Scientist: The target is large ribosomal subunit protein uL23 from Planctomycetota: MRDPRQIVLRPLLNEKGELLKQRVRAYPFEVAVSATKIEIRNAIEQIFDNVKVVAVRTMMRKGKMRRLRYKTGRTRHWKRALVFLSPDSTIDM

The starting antibody Fv, numbered sequentially along each chain, is: VH: EVQLVESGGGLVQPGGSLRLSCAASGFILFFHRIHWVRQAPGKGLEWVASISPFIDSIYYADSVKGRFTISADTSKNTAYLQMNSLRAEDTAVYYCARQSPTGTKGALDYWGQGTLVTVSS VL: DIQMTQSPSSLSASVGDRVTITCRASQSIGNELAWYQQKPGKAPKLLIYSASNLQSGVPSRFSGSRSGTDFTLTISSLQPEDFATYYCQQSDSFPYTFGQGTKVEIK

Predicted structure:
């Protein structure tokens, strides 16, 4: 089983530094591009005690355009995961 | 099993410095908020500082701002409290504690046994 | 800063007594309140989180409730191991603050 730190990279926060709350126990994260839904579920349940993941949805996202000394380039593509929890579960950070 | 172990306490003169360590086991410190809470002899509990490496969030009590620095070395699964310009009123047992990651917003579910800091001439 | 005013400062009770400890917040904190038990020479132990939820492994004789900014810890039938100091703690905002404590002693 892969190290959860290699799978779950960062939370996707609102401007107050909280997770971007989606309706009904859905939590967005940036995850490793190579991570499978099974790996993401296992990592989240290992990281957060007593959390039950009922579904994981993943999507690839385009990198941002930025200026890199003398030229413009796009940052790396990244993977976003939406982690859906059972009604009994929440995540606090 | 979740465990926190503090170390680095001792006797120091006013104006001196100490660094406390909080070694975590049974959970990955990077994903959790860690707090320092102190208790002067015979007195109540006083919150000192917290750090969440995962969301890049640090807070200090006013009584320690500018003198204390909280940090974490996630490769060692350890949090630190660097205490500078120590005063007699900083004399206390220092606990590290984990903020519960689920459903409890701000409750401290696991505590170390504490390390005594004595600031005396 | 949110002040937590805890009462009483101490009480004496016998095994089997019903014990009630109160804590008042200086402003609204919702349910963001925890109760801790501390025995001499030991670290605090979490009893109640979110005002009324029992922490895993804590006996059911402990309960918590809220009315507005007033919070109550109740021990329905005091046991010998319950003689300790109890603290409330708010977590609505930093800095987190504790009540001054309530010492429960043997009568």
């Amino acid at each position: 089983m892969r190290d959860p730190r290699q799978i779950v990279l960062r939370p996707l926060l609102n401007e107050k530094g909280e997770l971007l709350k989606q309706r009904v126990r859905a939590y967005p994260f940036e995850v490793a591009v190579s991570a499978t839904k099974i790996e993401i579920r296992n990592a989240i349940e290992q990281i957060f005690d007593n959390v039950k993941v009922v579904a994981v949805r993943t999507m690839m996202r385009k990198g941002k355009m930025r200026r890199l000394r003398y030229k413009t380039g796009r940052t790396r593509h990244w993977k976003r995961a939406l982690v859906f929890l059972s009604p009994d579960s929440t995540i606090d950070m | 099993e979740v465990q926190l172990v503090e170390s680095g306490g001792g006797l120091v003169q006013p104006g001196g410095s100490l660094r406390l360590s909080c070694a975590a086991s049974g959970f990955i410190l990077f994903f959790h908020r860690i707090h320092w809470v102190r208790q002067a002899p015979g007195k109540g509990l006083e919150w000192v500082a917290s750090i969440s490496p995962f969301i890049d969030s640090i807070y200090y009590a006013d009584s320690v701002k500018g003198r204390f620095t909280i940090s974490a070395d996630t490769s060692k699964n350890t949090a630190y409290l660097q205490m500078n310009s120590l005063r007699a009123e900083d004399t206390a047992v220092y606990y590290c504690a984990r903020q519960s990651p689920t459903g409890t917003k701000g409750a401290l579910d696991y505590w170390g046994q504490g390390t005594l800091v004595t600031v005396s001439s | 800063d949110i002040q937590m005013t805890q009462s009483p400062s101490s009480l004496s009770a016998s095994v089997g007594d019903r014990v009630t400890i109160t804590c008042r917040a200086s402003q609204s904190i919702g349910n963001e309140l925890a109760w801790y038990q501390q025995k001499p020479g030991k670290a605090p132990k979490l009893l109640i989180y979110s005002a009324s939820n029992l922490q895993s492994g804590v006996p059911s004789r402990f309960s918590g409730s809220r009315s507005g900014t007033d919070f109550t810890l109740t021990i329905s039938s005091l046991q010998p191991e319950d003689f300790a100091t109890y603290y409330c703690q708010q977590s609505d905002s930093f800095p987190y603050t504790f009540g001054q404590g309530t010492k429960v002693e043997i009568k």

Colleague: Every structure and outcome here is a computational prediction, not an assay result.

Scientist: The first round is heavy F30Y/R98P. F30 rests against target R5, and R98 forms a salt bridge with target D49. What happens to binding?

Colleague: It is predicted to deteriorate, so the starting design remains the baseline. Y30 keeps its contact and adds a hydrogen bond to the backbone of target L9, but the salt bridge disappears, along with hydrogen bonds to target R5, I47 and T90. Proline removes the charge and may reshape the loop, probably outweighing anything tyrosine adds.

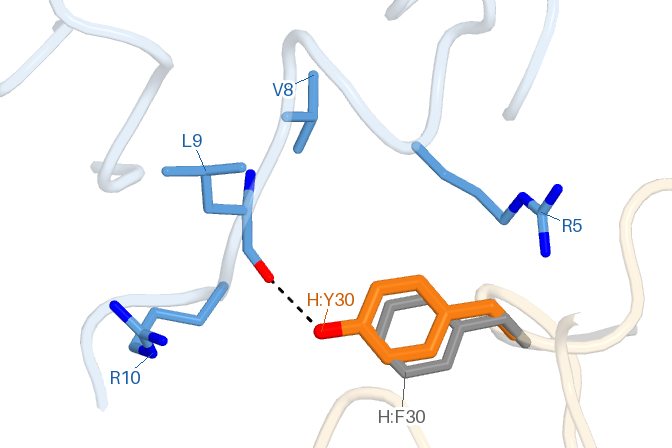
Heavy F30Y near target R5, V8, L9 and R10, with the old side chain gray, the new one orange and the target blue. Dashes in these pictures mark polar contacts in a single prediction; only those that persist from model to model count as bonds in the text.

Scientist: Take heavy Q99E/P101S/T104S with light D92Y. Heavy Q99 grazes target M93, P101 lies against target D49, and the P101 and T104 backbones hydrogen-bond to target D92. Light D92 makes no lasting contact. Does this variant bind less well?

Colleague: Yes, far less well in the prediction, with no reliable placement on the target. Glutamate may be repelled by this acidic patch, but its effect isn't isolated.

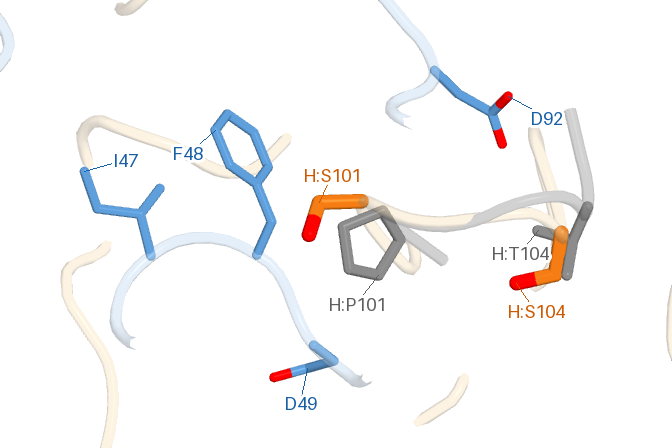
Heavy P101S/T104S beside target I47, F48, D49 and D92.

Scientist: Heavy F30H/I55K/R98Q/G103F changes the residues contacting target R5 and D49, plus I55, which touches target L13 and M93, and G103, whose backbone bonds to target T90 and D92. What is the expected effect?

Colleague: Binding is expected to diminish sharply, and the pose is uncertain. Losing the R98 salt bridge and putting lysine against hydrophobic residues could both contribute.

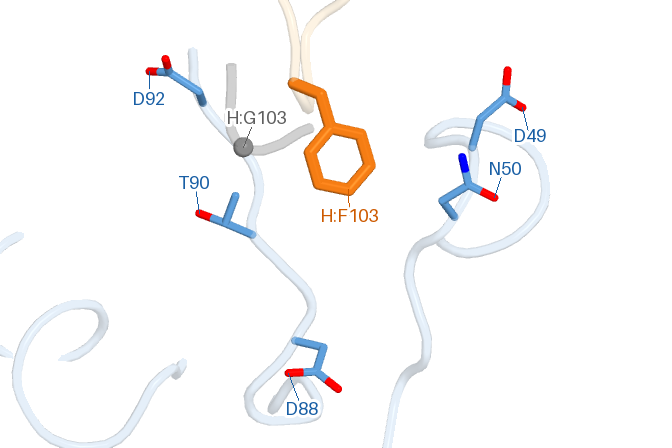
Heavy G103F near target D49, T90 and D92.

Scientist: In heavy F31L/H32F, F31 sits against target P4, R5, V8 and I47, while H32 touches that I47 and bonds to its backbone. What happens to binding?

Colleague: Predicted binding deteriorates badly, leaving no dependable contacts to read. Leucine may fill the space less well than a ring, and phenylalanine cannot make histidine's side-chain hydrogen bond.

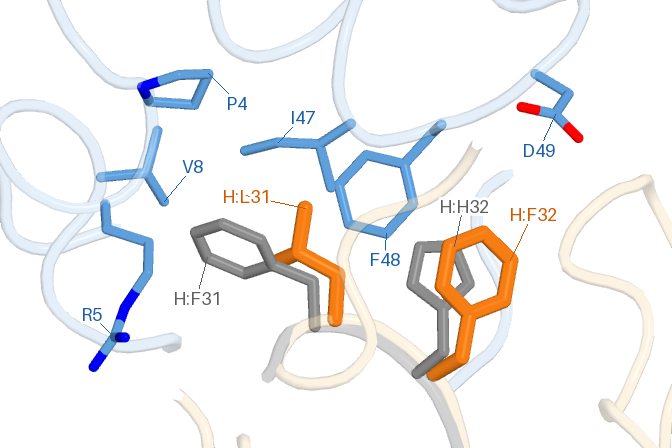
Heavy F31L/H32F overlaid on the baseline pose, near target P4, R5, V8 and I47.

Scientist: Heavy Q99R/P101N is in CDR-H3, where Q99 only brushes target M93 and P101 meets target D49 and D92. Does it bind less well than the baseline?

Colleague: No, it is predicted to bind better, and both edits enter the baseline. R99 forms a salt bridge with target D92 and hydrogen-bonds to the target backbone at D92 and M93. N101 keeps the backbone bond to target D92, bonds to the target I47 backbone and rests on target F48. Matching charge and new hydrogen bonds probably outweigh the losses elsewhere, including heavy H32's bond to target I47, though neither edit can be credited alone.

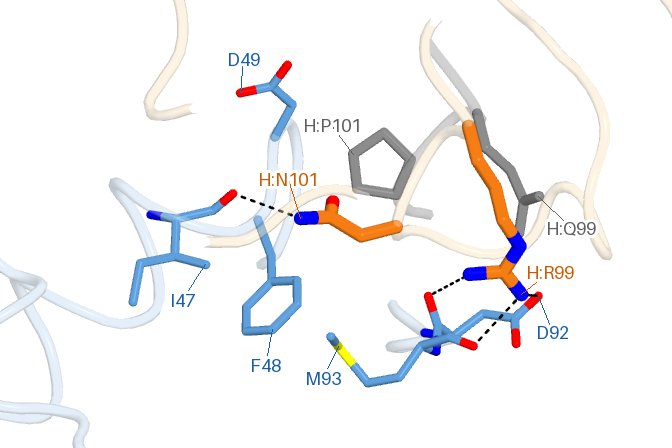
Heavy Q99R/P101N with target I47, F48, D92 and M93.

Scientist: What should I expect from heavy F54W/G103L? F54, in CDR-H2, nestles among target V8, R10, P11, F29 and M93, and the G103 backbone bonds to target T90.

Colleague: Binding is expected to diminish, so neither edit stays. W54 adds contact with target F48 and a bond to the target L9 backbone, but L103 loses the T90 bond and heavy F31 leaves target V8. The larger side chains may displace their neighbours, so added contacts need not mean a better fit.

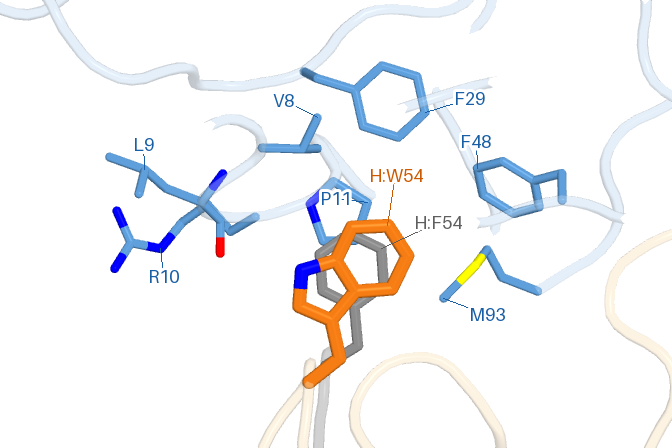
Heavy F54W among target V8, L9, P11, F29, F48 and M93.

Scientist: For heavy I55L/S57D, I55 now lies against target P11 and L13, and S57 has no stable contact. What happens to binding?

Colleague: It is predicted to improve, and both edits are carried forward. L55 touches target P11 and M93, while heavy F54 gains target L9. Leucine's different branching may let the hydrophobic pair settle more snugly. D57 stays clear of the target, so the contacts don't explain any part it plays.

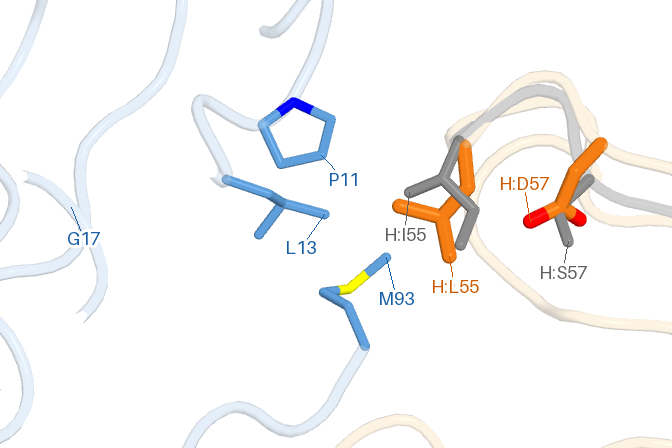
Heavy I55L/S57D near target P11, L13 and M93.

Scientist: Consider heavy F31V/H32M/R99L/K105W. F31 covers the patch around target V8, H32 skims target I47, and both the R99 side chain and K105 backbone hold target D92. Is binding weaker?

Colleague: Yes, it is computed to be far weaker, with no clear docking arrangement. Losing the aromatic ring and the salt bridge is a plausible cause.

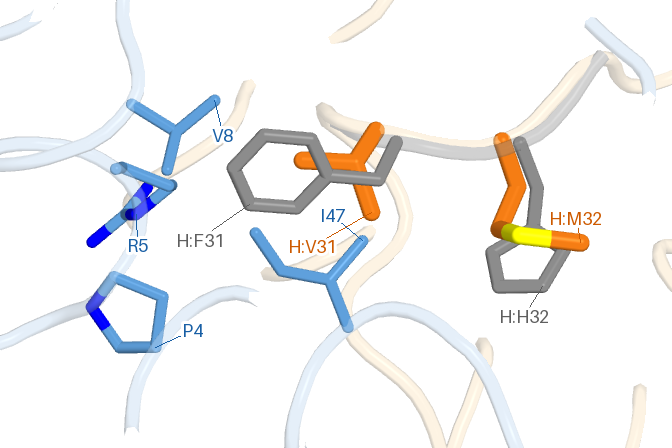
Heavy F31V/H32M overlaid on the baseline pose, beside target P4, R5, V8 and I47.

Scientist: Heavy F31E/L55V replaces that same ring and the leucine touching target P11 and M93. What is the expected effect?

Colleague: A large drop in predicted binding, and an unresolved pose. Despite nearby target R5, glutamate probably suits the otherwise nonpolar patch poorly, and valine may lack leucine's reach.

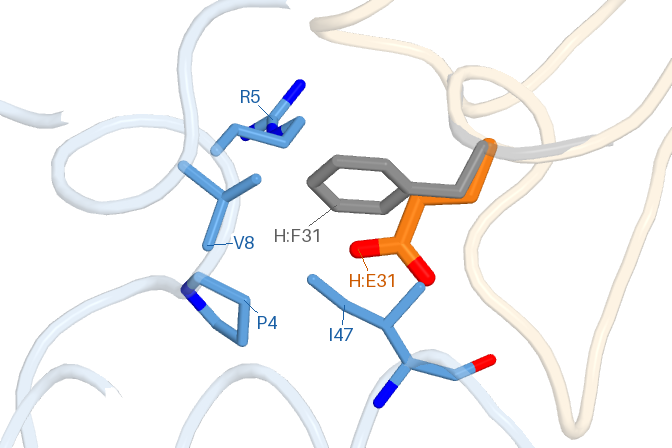
Heavy F31E overlaid on the baseline pose, near target P4, R5, V8 and I47.

Scientist: What happens with heavy N101V/T102I? Both old residues touch target F48, and N101 bonds to the target backbone at I47 and D92.

Colleague: Modelled binding deteriorates greatly. V101 keeps target F48 but loses those hydrogen bonds, and I102 shifts to target N50. Heavy F54 and L55 also lose some packing, although heavy H32 and G103 regain bonds. This part of the loop seems to need polar interactions that hydrophobic contact cannot replace.

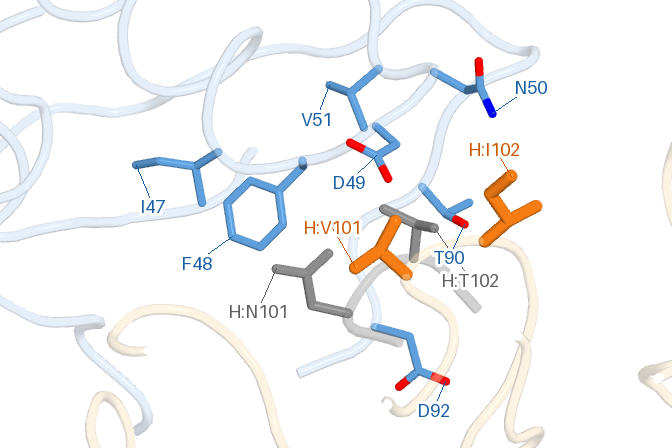
Heavy N101V/T102I with target I47, F48, N50 and D92.

Scientist: Heavy L55G/R99K alters the leucine on target P11 and M93 and the arginine paired with target D92. Does it bind less well?

Colleague: Yes, much less well by prediction, and its position on the target is unclear. Glycine removes the packing side chain, while lysine keeps the charge but may not reproduce arginine's hydrogen bonding.

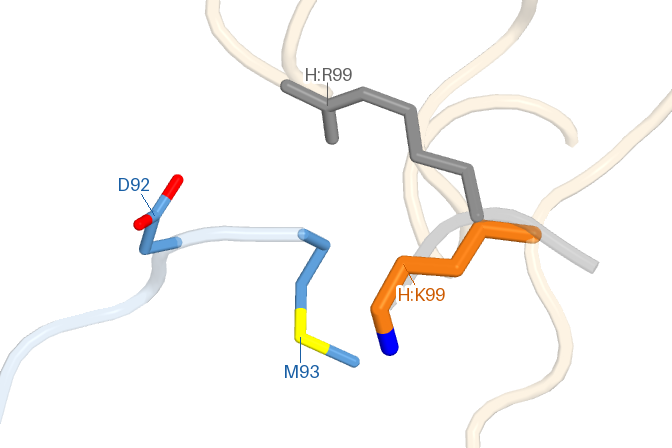
Heavy R99K beside target D92 and M93.

Scientist: In heavy F30Y/F31V/R99S/S100A, both rings touch target R5, with F31 also covering target P4, V8 and I47. R99 grips target D92, which S100 only brushes. What effect is expected?

Colleague: Binding is expected to diminish steeply, with no trustworthy pose. Shrinking F31 and removing the R99 charge are again the likeliest reasons.

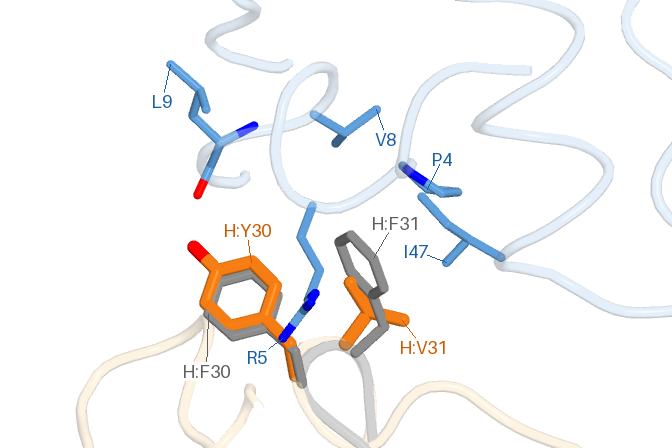
Heavy F30Y/F31V overlaid on the baseline pose, near target P4, R5, V8, L9 and I47.

Scientist: Heavy F31A/F54Y/L55F/N101F changes F31 by target V8, F54 and L55 on target P11 and M93, and N101 on target I47, F48 and D92. What happens to binding?

Colleague: It is predicted to fall a long way, and no definite arrangement emerges. Alanine may leave a gap while the bulkier replacements crowd their sites.

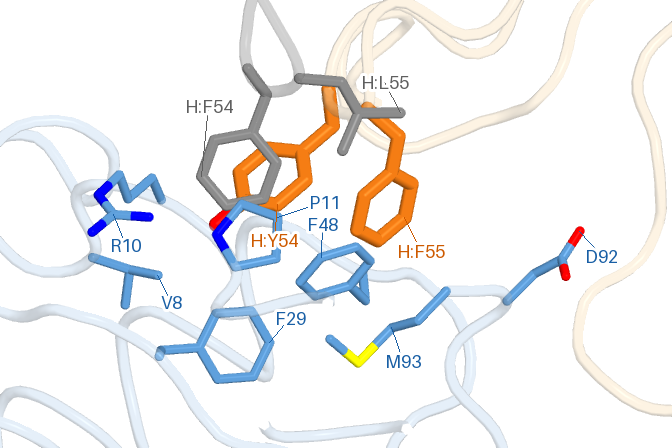
Heavy F54Y/L55F near target V8, P11, F29 and M93.

Scientist: Heavy F31T/N101Y/G103R/T104L replaces the same F31 and N101, along with G103 and T104, which now only graze target D92. Does it bind less well than the baseline?

Colleague: Yes, predicted binding is far poorer, and the contacts can't be trusted. Threonine probably covers too little of the ring's patch, and tyrosine may be too large for asparagine's place.

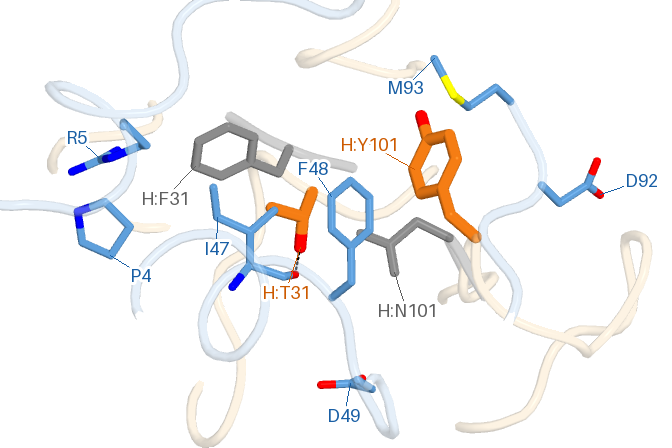
Heavy F31T/N101Y with target P4, R5, I47, F48 and D92.

Scientist: What do you expect of heavy F54V/L55M/R99M/G103P? F54 spans target V8 through P11, F29 and M93, with L55 alongside. R99 pairs with target D92, and G103 skims it.

Colleague: Greatly diminished binding is expected, without a settled pose. Lost packing, lost charge and a loop constrained by proline could each contribute.

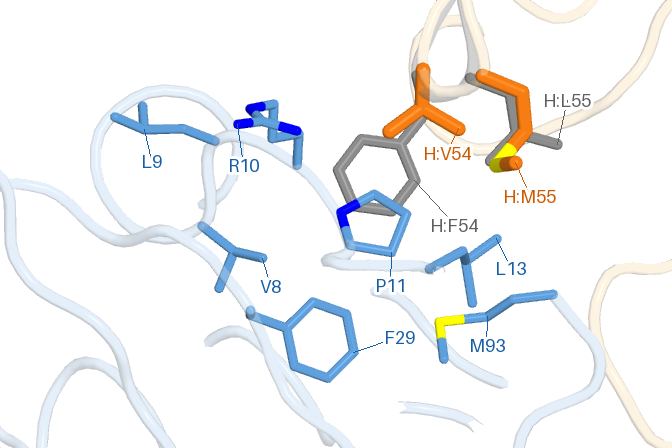
Heavy F54V/L55M among target V8, P11, L13, F29 and M93.

Scientist: Heavy F54L/K105R changes that broadly packed ring and the lysine whose backbone bonds to target D92. What happens to binding?

Colleague: Computed binding deteriorates severely. R105 keeps the backbone bond, but L54 reaches only target P11 and M93, giving up V8, L9, R10 and F29. That points to the missing ring: being hydrophobic is apparently not enough here.

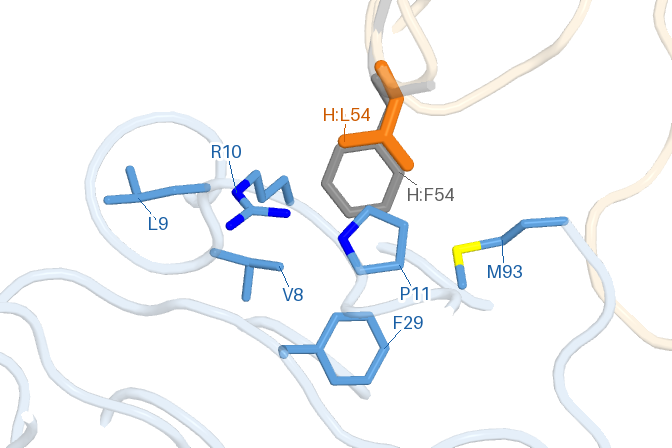
Heavy F54L with target V8, L9, R10, P11, F29 and M93.

Scientist: In heavy H32R/P53L/T104K/K105R, H32 brushes target I47 and P53 has no persistent contact. T104 grazes target D92, and K105 bonds to it through the backbone. Does this variant bind less well?

Colleague: No, it is predicted to bind better and becomes the baseline. R32 forms a salt bridge with target D49, while L53, K104 and R105 behave much like their predecessors. Heavy R99 gains packing on target M93, and heavy N101 bonds to the target D49 backbone. Heavy T102 trades target F48 for a backbone bond to target D92. Extra positive charge near the aspartates probably helps, though R32 isn't tested alone.

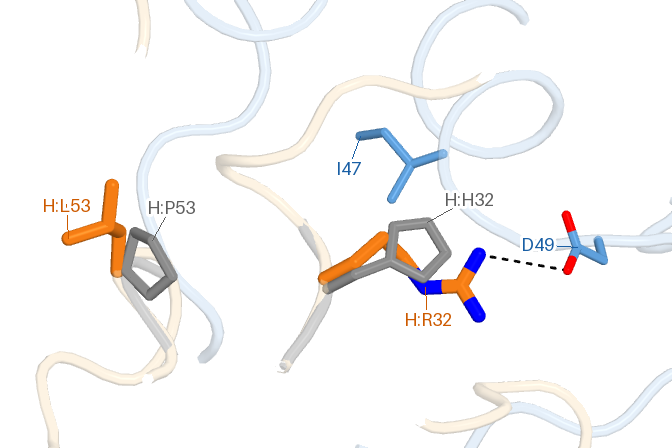
Heavy H32R/P53L with target I47 and D49.

Scientist: Take heavy R99K/S100F/T102S/D109E. R99 holds target D92 and M93, S100 skims target D92, T102 contacts target D49 and D92, and D109 sits near the like-charged target D49. What is the expected effect?

Colleague: Binding is expected to diminish greatly. K99 keeps the salt bridge but loses the backbone bond and the packing. F100 meets target D49 and N50, S102 bonds to the target M93 backbone, and E109 makes no consistent contact. Hydrogen bonds to target R5, I47 and D92 vanish elsewhere, suggesting a shift into a poorer fit.

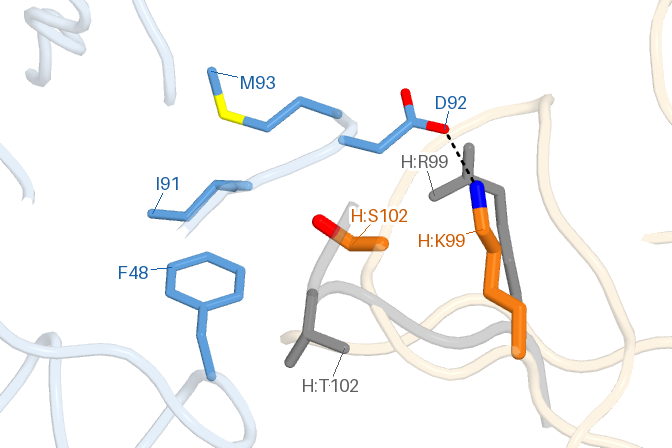
Heavy R99K/T102S near target F48, I91, D92 and M93, with the old binder overlaid on the new pose.

Scientist: Which design is best overall?

Colleague: The one carrying heavy H32R/P53L/I55L/S57D/Q99R/P101N/T104K/K105R, with the light chain unchanged. It is predicted to bind far better than the start, through a confidently modelled interface: VH: EVQLVESGGGLVQPGGSLRLSCAASGFILFFRRIHWVRQAPGKGLEWVASISLFLDDIYYADSVKGRFTISADTSKNTAYLQMNSLRAEDTAVYYCARRSNTGKRGALDYWGQGTLVTVSS VL: DIQMTQSPSSLSASVGDRVTITCRASQSIGNELAWYQQKPGKAPKLLIYSASNLQSGVPSRFSGSRSGTDFTLTISSLQPEDFATYYCQQSDSFPYTFGQGTKVEIK

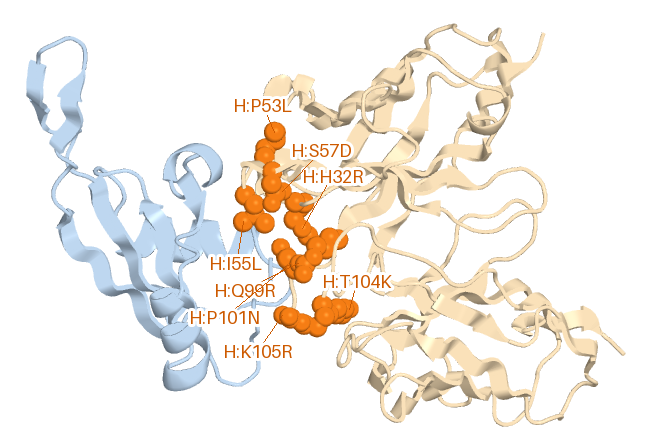
The final complex, with the target pale blue, the binder pale orange and side chains that differ from the start as orange spheres.

Scientist: What does this target want from a binder?

Colleague: The predictions favor close hydrophobic packing beside a positively charged, hydrogen-bonding surface, all from the heavy chain. Phenylalanine is preferred at heavy 31, against target P4, R5, V8 and I47, and at heavy 54, against target V8 through P11, F29 and M93. Heavy I28, F30 and L55 extend that packing.

For the acidic patch, they favor arginines at heavy 32 and 98 facing target D49, and at heavy 99 facing target D92. A compact hydrogen-bond donor, heavy N101, engages the target backbone, while the backbones of heavy T102, G103 and R105 gather around target D92.

They argue against shrinking the ring at heavy 31 or 54, replacing heavy R98 or R99, even with lysine at 99, and putting hydrophobic or bulky side chains at heavy 101 or 103. Since every round combines edits, these preferences for individual positions remain inferences.